# Helical binders on the strands of an Lrp/AsnC regulator

This site asks a binder to cover a nonpolar patch of β-strands and loops while accommodating the charged side chains around it. The target is an Lrp/AsnC family transcriptional regulator from the TACK group, possibly a single domain of it, and the binder is an 83-residue helical miniprotein.

Target sequence: MTLALACLLAVVEHRRSMDVMKALRSMPEVKDVFMVFGQYDIVVFLEADDYAELTAVSAEINGICGIRKTETLVAG

Starting binder: SKKEEAIKILREIRKKALKQIKDPTDRESVTKKFDVIEEIIENMEFFRQKKYLVEFLKNALKNFGVDPSPVEDLFEELLKLLQ

Computed backbone of the complex, before any changes:
Amino acid sequence: MTLALACLLAVVEHRRSMDVMKALRSMPEVKDVFMVFGQYDIVVFLEADDYAELTAVSAEINGICGIRKTETLVAG
Amino acid sequence: SKKEEAIKILREIRKKALKQIKDPTDRESVTKKFDVIEEIIENMEFFRQKKYLVEFLKNALKNFGVDPSPVEDLFEELLKLLQ
């Protein structure tokens, strides 16, 4: 049984970035989260039991207040 | 620098991995993943441990059927740089 991994890239409202980071760090599927410079503001590494859970987590993240858009790159 | 060294290792890993992947769509998908990871490395502060960045790529190559033998030592070297 192999865990599913993804790299999620997010653009966030600058004034909400810390609130977004806090929300992300509270999620068990979020294994790492950090700020970057460039087109995206935050990089998130996700791990879940399968790709269906990854999709659900990505959708949940996309709905966090302060996130303007996300792009998710699954490992598979 | 450590960033330059890490990117050099990533490009060697990509080169060896792509030798094992024939399907053009799979090759493009793998190339995109490496391009994104290289951009992340360029735009982050290198002092942070980024083991999941390495695990993401290892998992991706496994899912595309890549034999890890030719790149195993390169991934270990990369992990040491990022720790």
């Amino acid at each position: 049984m192999t865990l599913a991994l993804a790299c999620l890239l997010a653009v966030v409202e600058h004034r909400r970035s810390m609130d977004v980071m806090k929300a992300l760090r509270s999620m068990p599927e979020v294994k790492d989260v950090f700020m970057v410079f460039g087109q995206y503001d935050i990089v998130v590494f996700l791990e879940a039991d399968d790709y269906a859970e990854l999709t659900a987590v990505s959708a949940e993240i996309n709905g966090i207040c302060g996130i303007r858009k996300t792009e998710t790159l699954v490992a598979g | 620098s450590k960033k330059e060294e890490a990117i050099k290792i990533l490009r060697e890993i990509r080169k060896k991995a792509l030798k094992q992947i024939k399907d053009p769509t799979d090759r493009e998908s793998v190339t995109k993943k490496f391009d994104v990871i290289e951009e992340i490395i360029e735009n982050m502060e290198f002092f942070r441990q980024k083991k999941y960045l390495v695990e993401f790529l290892k998992n991706a190559l496994k899912n595309f059927g890549v034999d890890p033998s030719p790149v195993e030592d390169l991934f270990e070297e990369l992990l040491k740089l990022l720790q």

All structures and all changes in binding described here are computed, and none is confirmed by experiment. Each mutant is made from the best design so far, called the template, and compared with it.

## Helix 2 and the start of helix 3

I40M is assessed, and the predicted verdict is a loss. The binder's Ile40, in helix 2, rests on target Leu9, Phe34 and Val43. Methionine keeps Val43 but trades the other two for Cys7, suggesting that its long, flexible chain fits this spot less well.

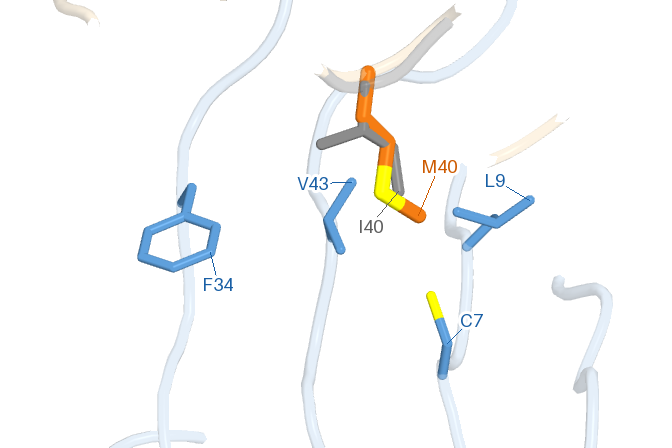
I40M beside target Cys7, Leu9, Phe34 and Val43, with the old side chain gray, the new one orange and the target's residues blue. Throughout, dashed lines are the polar contacts of just the one model drawn; some don't hold up in repeat predictions, and the text doesn't count them.

Per the model, binding after Q49L moves upward, and this mutant becomes the template. The binder's Gln49, in helix 3, only grazes target Asp32, and leucine makes no lasting contact. The contacts do not explain the gain.

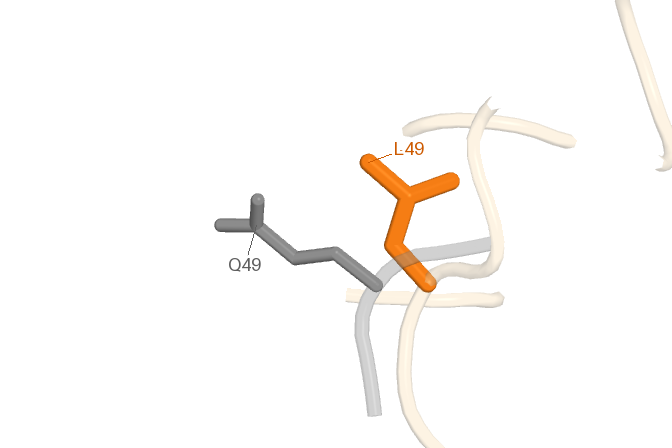
Q49L, with no target residue near enough to be drawn.

Next comes K32E/A60G, which greatly diminishes predicted binding. The binder's Lys32 forms a salt bridge with target Glu71, whereas glutamate sets like charges together. Removing the methyl of binder Ala60 nearly ends its contact with target Ala75, and glycine also tends to destabilize helices. Either substitution could be responsible.

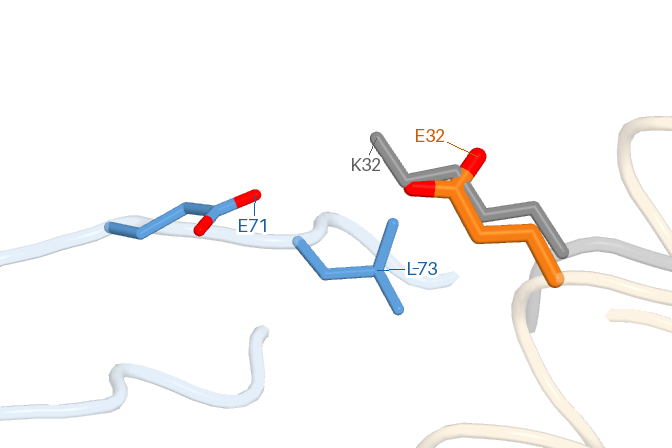
K32E with target Glu71 and Leu73.

## The connecting loop and helix 3

Carrying E45R, the design is predicted to bind more strongly, and it becomes the template. In the binder's loop between helices 2 and 3, Glu45 touches only target Phe37. Arginine also reaches Met35 and Val36, so broader coverage by the longer side chain may be the benefit.

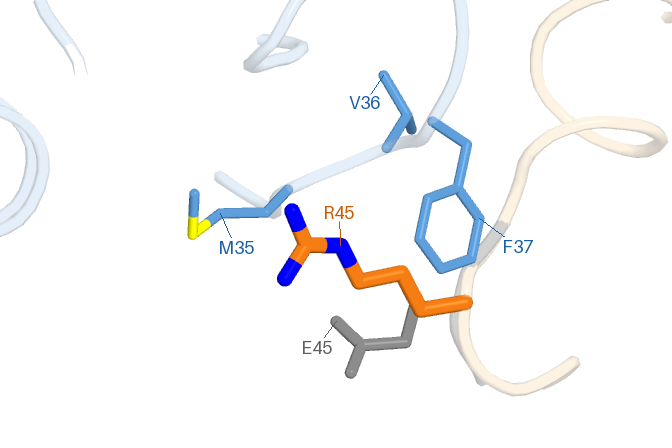
E45R with target Met35, Val36 and Phe37.

For R45K/Y52E/N63K, the computed verdict is a loss. Binder Lys45 retains only target Phe37. Binder Tyr52, in helix 3, lies on target Lys31 and Phe45, while its replacement leaves Lys31 and brings a negative charge near Asp32. A new hydrogen bond from binder Lys63 to target Tyr51 apparently does not compensate.

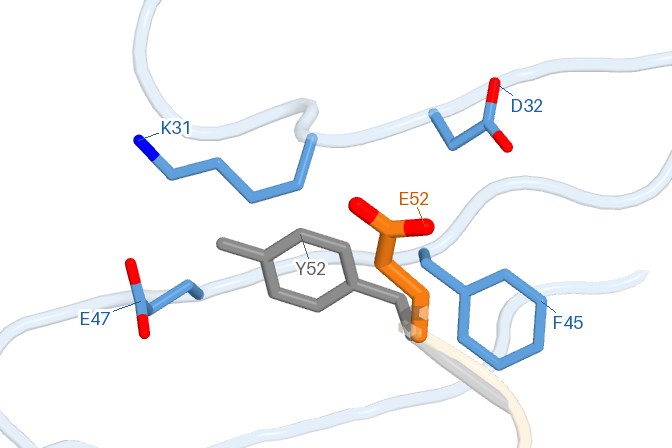
Y52E with target Lys31, Asp32, Phe45 and Glu47.

After M44N, modelled binding moves sharply downward. The binder's loop residue Met44 rests on target Phe34. Asparagine instead contacts target Val36 and hydrogen-bonds to the Phe37 backbone, while binder Lys33 and Ile37 lose nonpolar contacts. On this template, the new bond seems not to repay the lost packing.

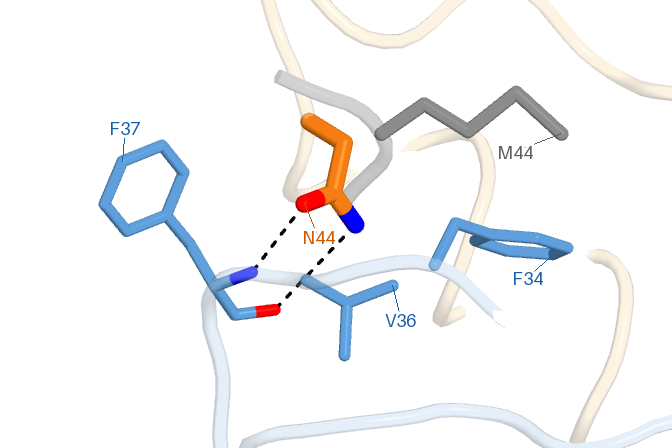
M44N with target Phe34, Val36 and Phe37.

Y52R/N59E diminishes predicted binding. Binder Arg52 keeps the tyrosine's contacts and adds a salt bridge to target Glu47. Further along helix 3, Glu59 still touches target Leu5 and Ala75 but loses asparagine's hydrogen bond to the Leu3 backbone. Glutamate cannot normally donate such a bond, which may contribute.

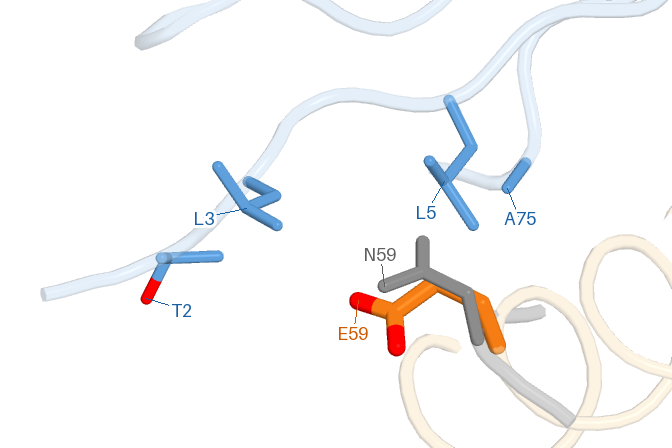
N59E with target Thr2, Leu3, Leu5 and Ala75.

With L53E, the design is expected to be a far weaker binder. Its Leu53, in helix 3, lies against target Phe45. Glutamate puts a carboxylate against Phe34 and Phe45, close to Asp32, so it probably pays both for shedding water and for charge repulsion.

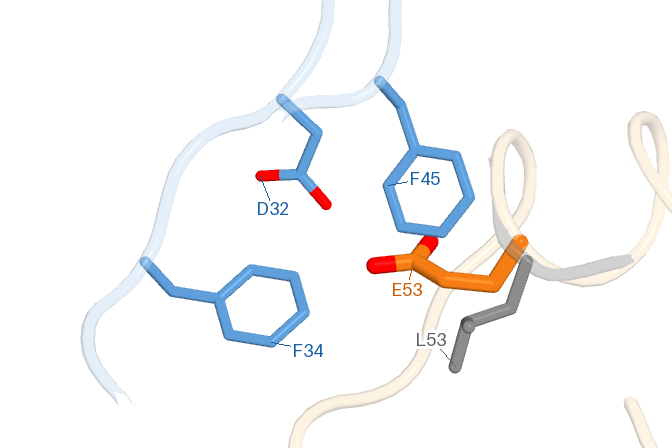
L53E with target Asp32, Phe34 and Phe45.

The predicted verdict on N59R/N63Y is a gain, and the pair is carried forward. Binder Arg59 preserves the hydrogen bond to the target's Leu3 backbone and the Leu5 contact, leaves Ala75, and adds a salt bridge with Glu47. Binder Tyr63 touches target Gly76 as asparagine does, but offers a broad ring. Their contributions cannot be separated.

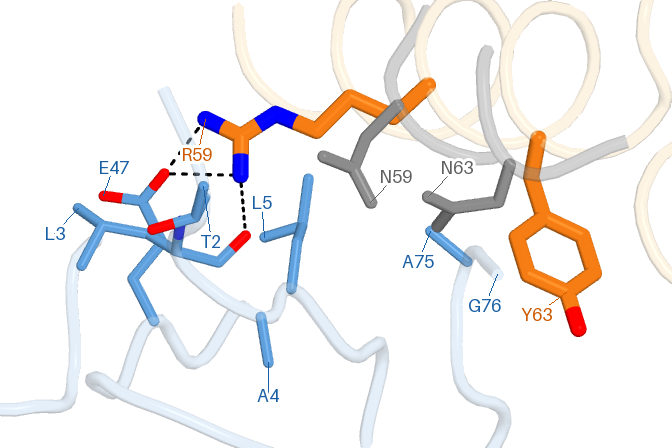
N59R/N63Y with target Leu3, Leu5, Glu47, Ala75 and Gly76.

## Around the target's Phe34, Phe45 and Asp32

Per the model, T31I/I40L/Y63S moves binding downward. Binder position 31 stays clear of the target with either residue. Leu40 keeps target Leu9 and Val43 but, like methionine, misses Phe34, hinting that isoleucine's branching suits this spot. Binder Ser63 still touches target Gly76 with a much smaller side chain, which could also matter.

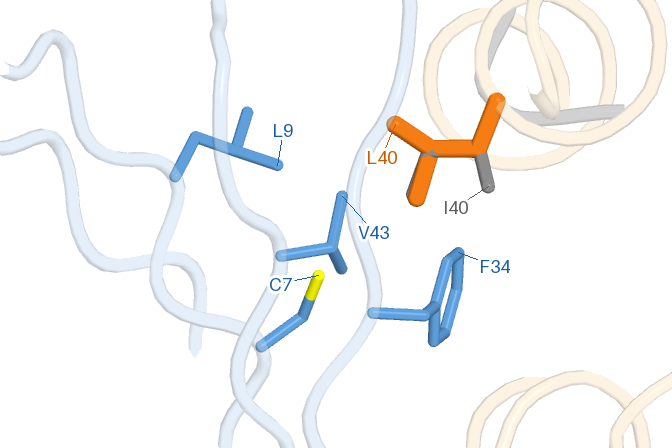
I40L with target Cys7, Leu9, Phe34 and Val43.

K19A/Y52R diminishes computed binding. Binder position 19, in helix 1, has no persistent target contact before or after. Arg52 gives up tyrosine's contact with target Leu5 and pairs with Glu47, while binder Arg59 loses that same partner. The two arginines may be competing for one carboxylate.

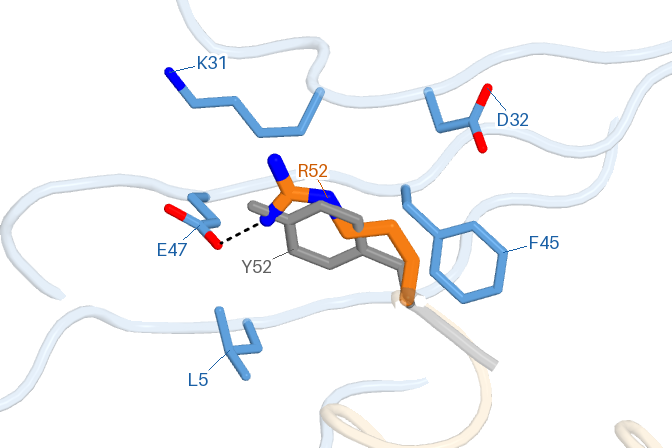
Y52R with target Leu5, Lys31, Asp32, Phe45 and Glu47.

Carrying M44N on the present template, the binder is predicted to be weaker. Its Asn44 abandons target Phe34 and merely brushes Met35. Binder Asn43 also loses its backbone hydrogen bond to target Phe37, so the loop appears less well anchored.

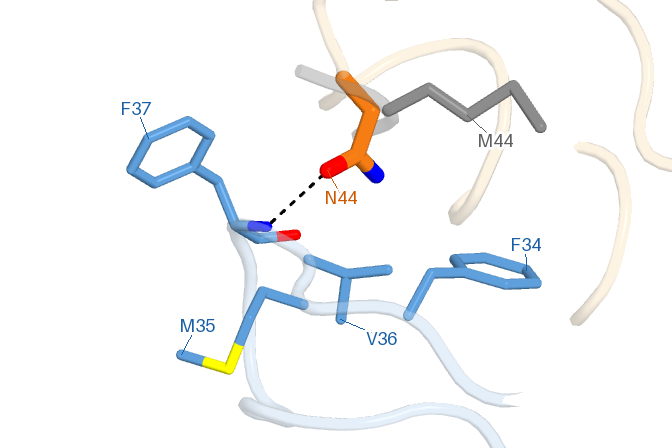
M44N with target Phe34, Met35, Val36 and Phe37.

For K50G, the modelled verdict is a loss. The binder's Lys50, in helix 3, leans on target Phe34, whereas glycine makes no stable contact. Lost packing and a more flexible helix are both plausible causes.

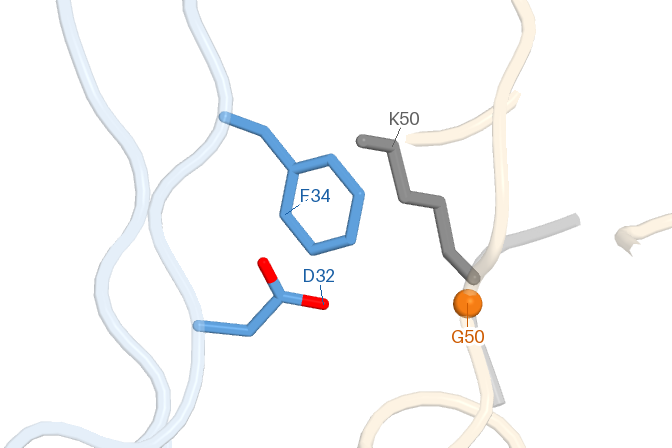
K50G with target Asp32 and Phe34.

Predicted binding after Y52L moves downward. Leucine keeps target Lys31 and Phe45 but does not reach Leu5. Nonpolar character alone seems insufficient at this binder position.

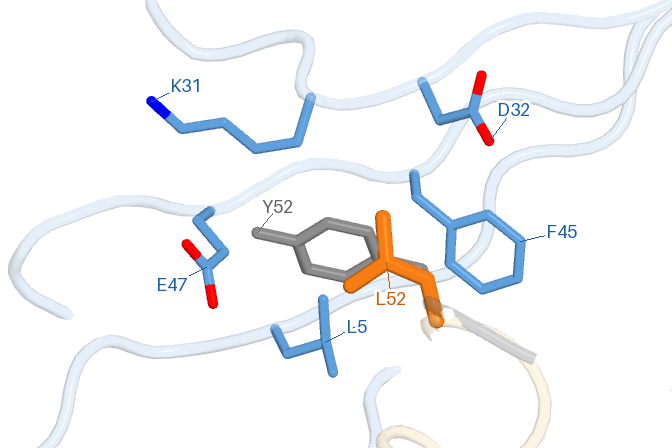
Y52L with target Leu5, Lys31, Asp32, Phe45 and Glu47.

E39D/Y52R/R59E diminishes expected binding. Shortening binder Glu39, in helix 2, removes a faint contact with target Gln39. Binder Arg52 leaves target Leu5 and pairs with Glu47, while binder Glu59 forfeits both the Glu47 salt bridge and the Leu3 hydrogen bond. Relieving competition between the arginines this way does not appear to be enough.

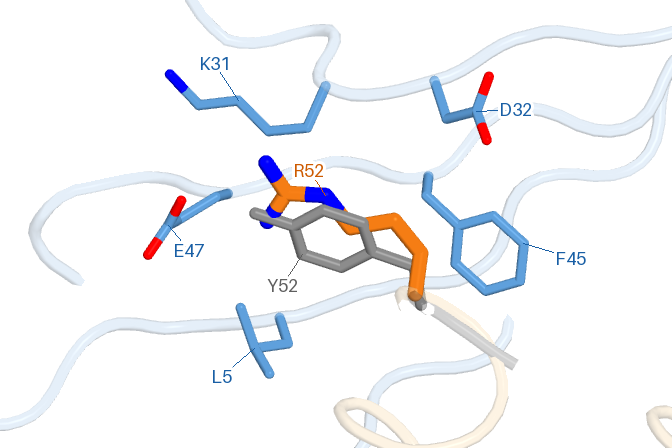
Y52R with target Leu5, Lys31, Asp32, Phe45 and Glu47.

Carrying N43K/M44N/Y52R, the design is predicted to bind more strongly, and it becomes the template. Binder Lys43 only skims target Phe37 and Gly38, and Asn44, leaving Phe34, takes over hydrogen bonding to the Phe37 backbone. Binder Arg52 leaves target Leu5 and Lys31, keeps Phe45, and now pairs with Asp32 rather than Glu47. Binder Arg48 also pairs with Asp32 and contacts Phe34.

M44N and Y52R each appear in earlier losing mutants, so the gain probably depends on the loop and helix 3 settling differently together. Lys43 is not tested alone and cannot take the credit.

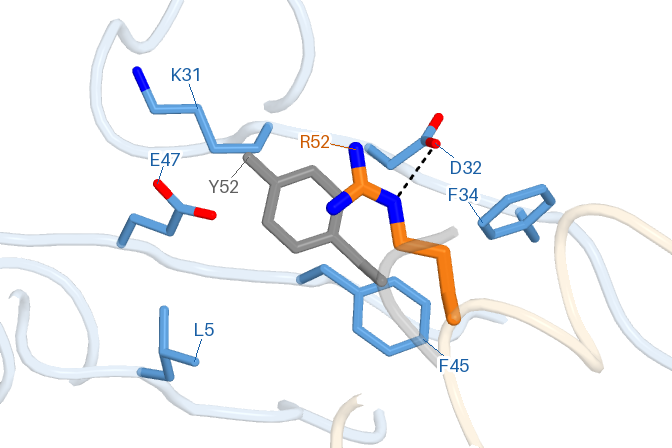
Y52R with target Leu5, Lys31, Asp32, Phe34, Phe45 and Glu47.

For R52L, the computed verdict is a large loss. Leucine keeps target Asp32 and Phe45 as neighbors and adds Phe34, but cannot form the salt bridge. Binder Arg48 loses its bridge to Asp32 too, although Arg59 regains target Glu47. Charge pairing at Asp32 appears to support this arrangement.

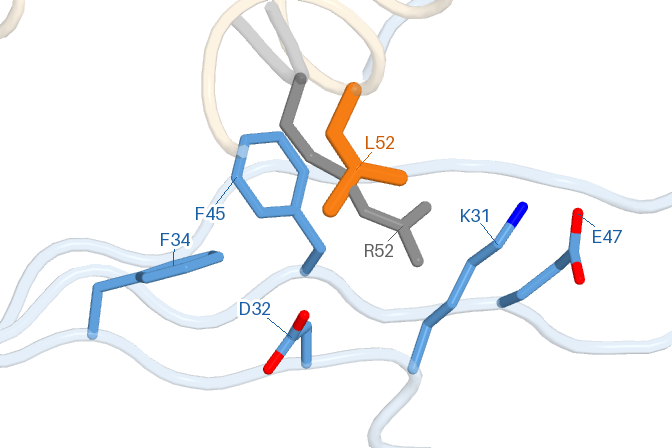
R52L with target Lys31, Asp32, Phe34, Phe45 and Glu47.

## The assembled interface

The best design carries N43K/M44N/E45R/Q49L/Y52R/N59R/N63Y. It is predicted to bind far better than the starting binder, and its interface is modelled with confidence.

Final binder: SKKEEAIKILREIRKKALKQIKDPTDRESVTKKFDVIEEIIEKNRFFRLKKRLVEFLKRALKYFGVDPSPVEDLFEELLKLLQ

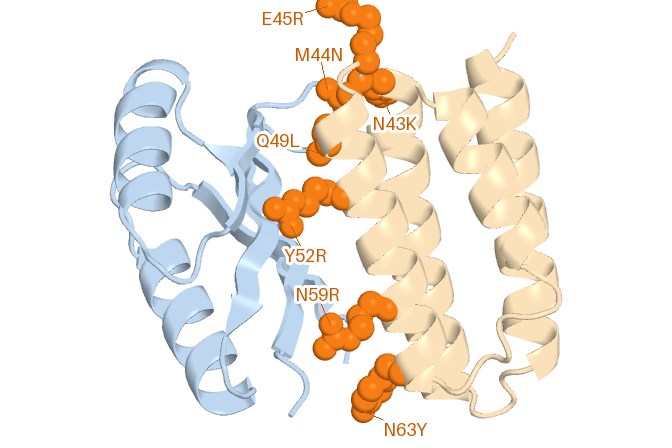
The final complex, with the target pale blue, the binder pale orange and the side chains that differ from the start as orange spheres.

The predictions favor nonpolar side chains over the target's strands. Binder Leu49, initially without a lasting contact, ends up against target Phe34, Val36, Val43 and Phe45, and Leu53 also covers Phe45. Binder Phe56, never varied, spans target Ala6, Cys7 and Leu73 to Ala75. Binder Val36 meets target Leu9 and Leu73, while Ala60 and Tyr63 cover the target's C-terminal end.

At the edges, they favor positive charges and hydrogen-bond donors: binder Lys32 against target Glu71, Arg48 and Arg52 against Asp32, and Lys33, Asn44 and Arg59 against the backbones of Val74, Phe37 and Leu3, respectively. Arginine also suits binder position 45. Asn44 and Arg52 are favored only together with Lys43 among the combinations tried, so the three are best kept as a set.

The predictions argue against glutamate at binder position 53, leucine at 52, glycine at 50 and methionine at 40. On the weaker evidence of combined substitutions, they also disfavor acidic residues at 32, 52 and 59, which lie near the target's own carboxylates.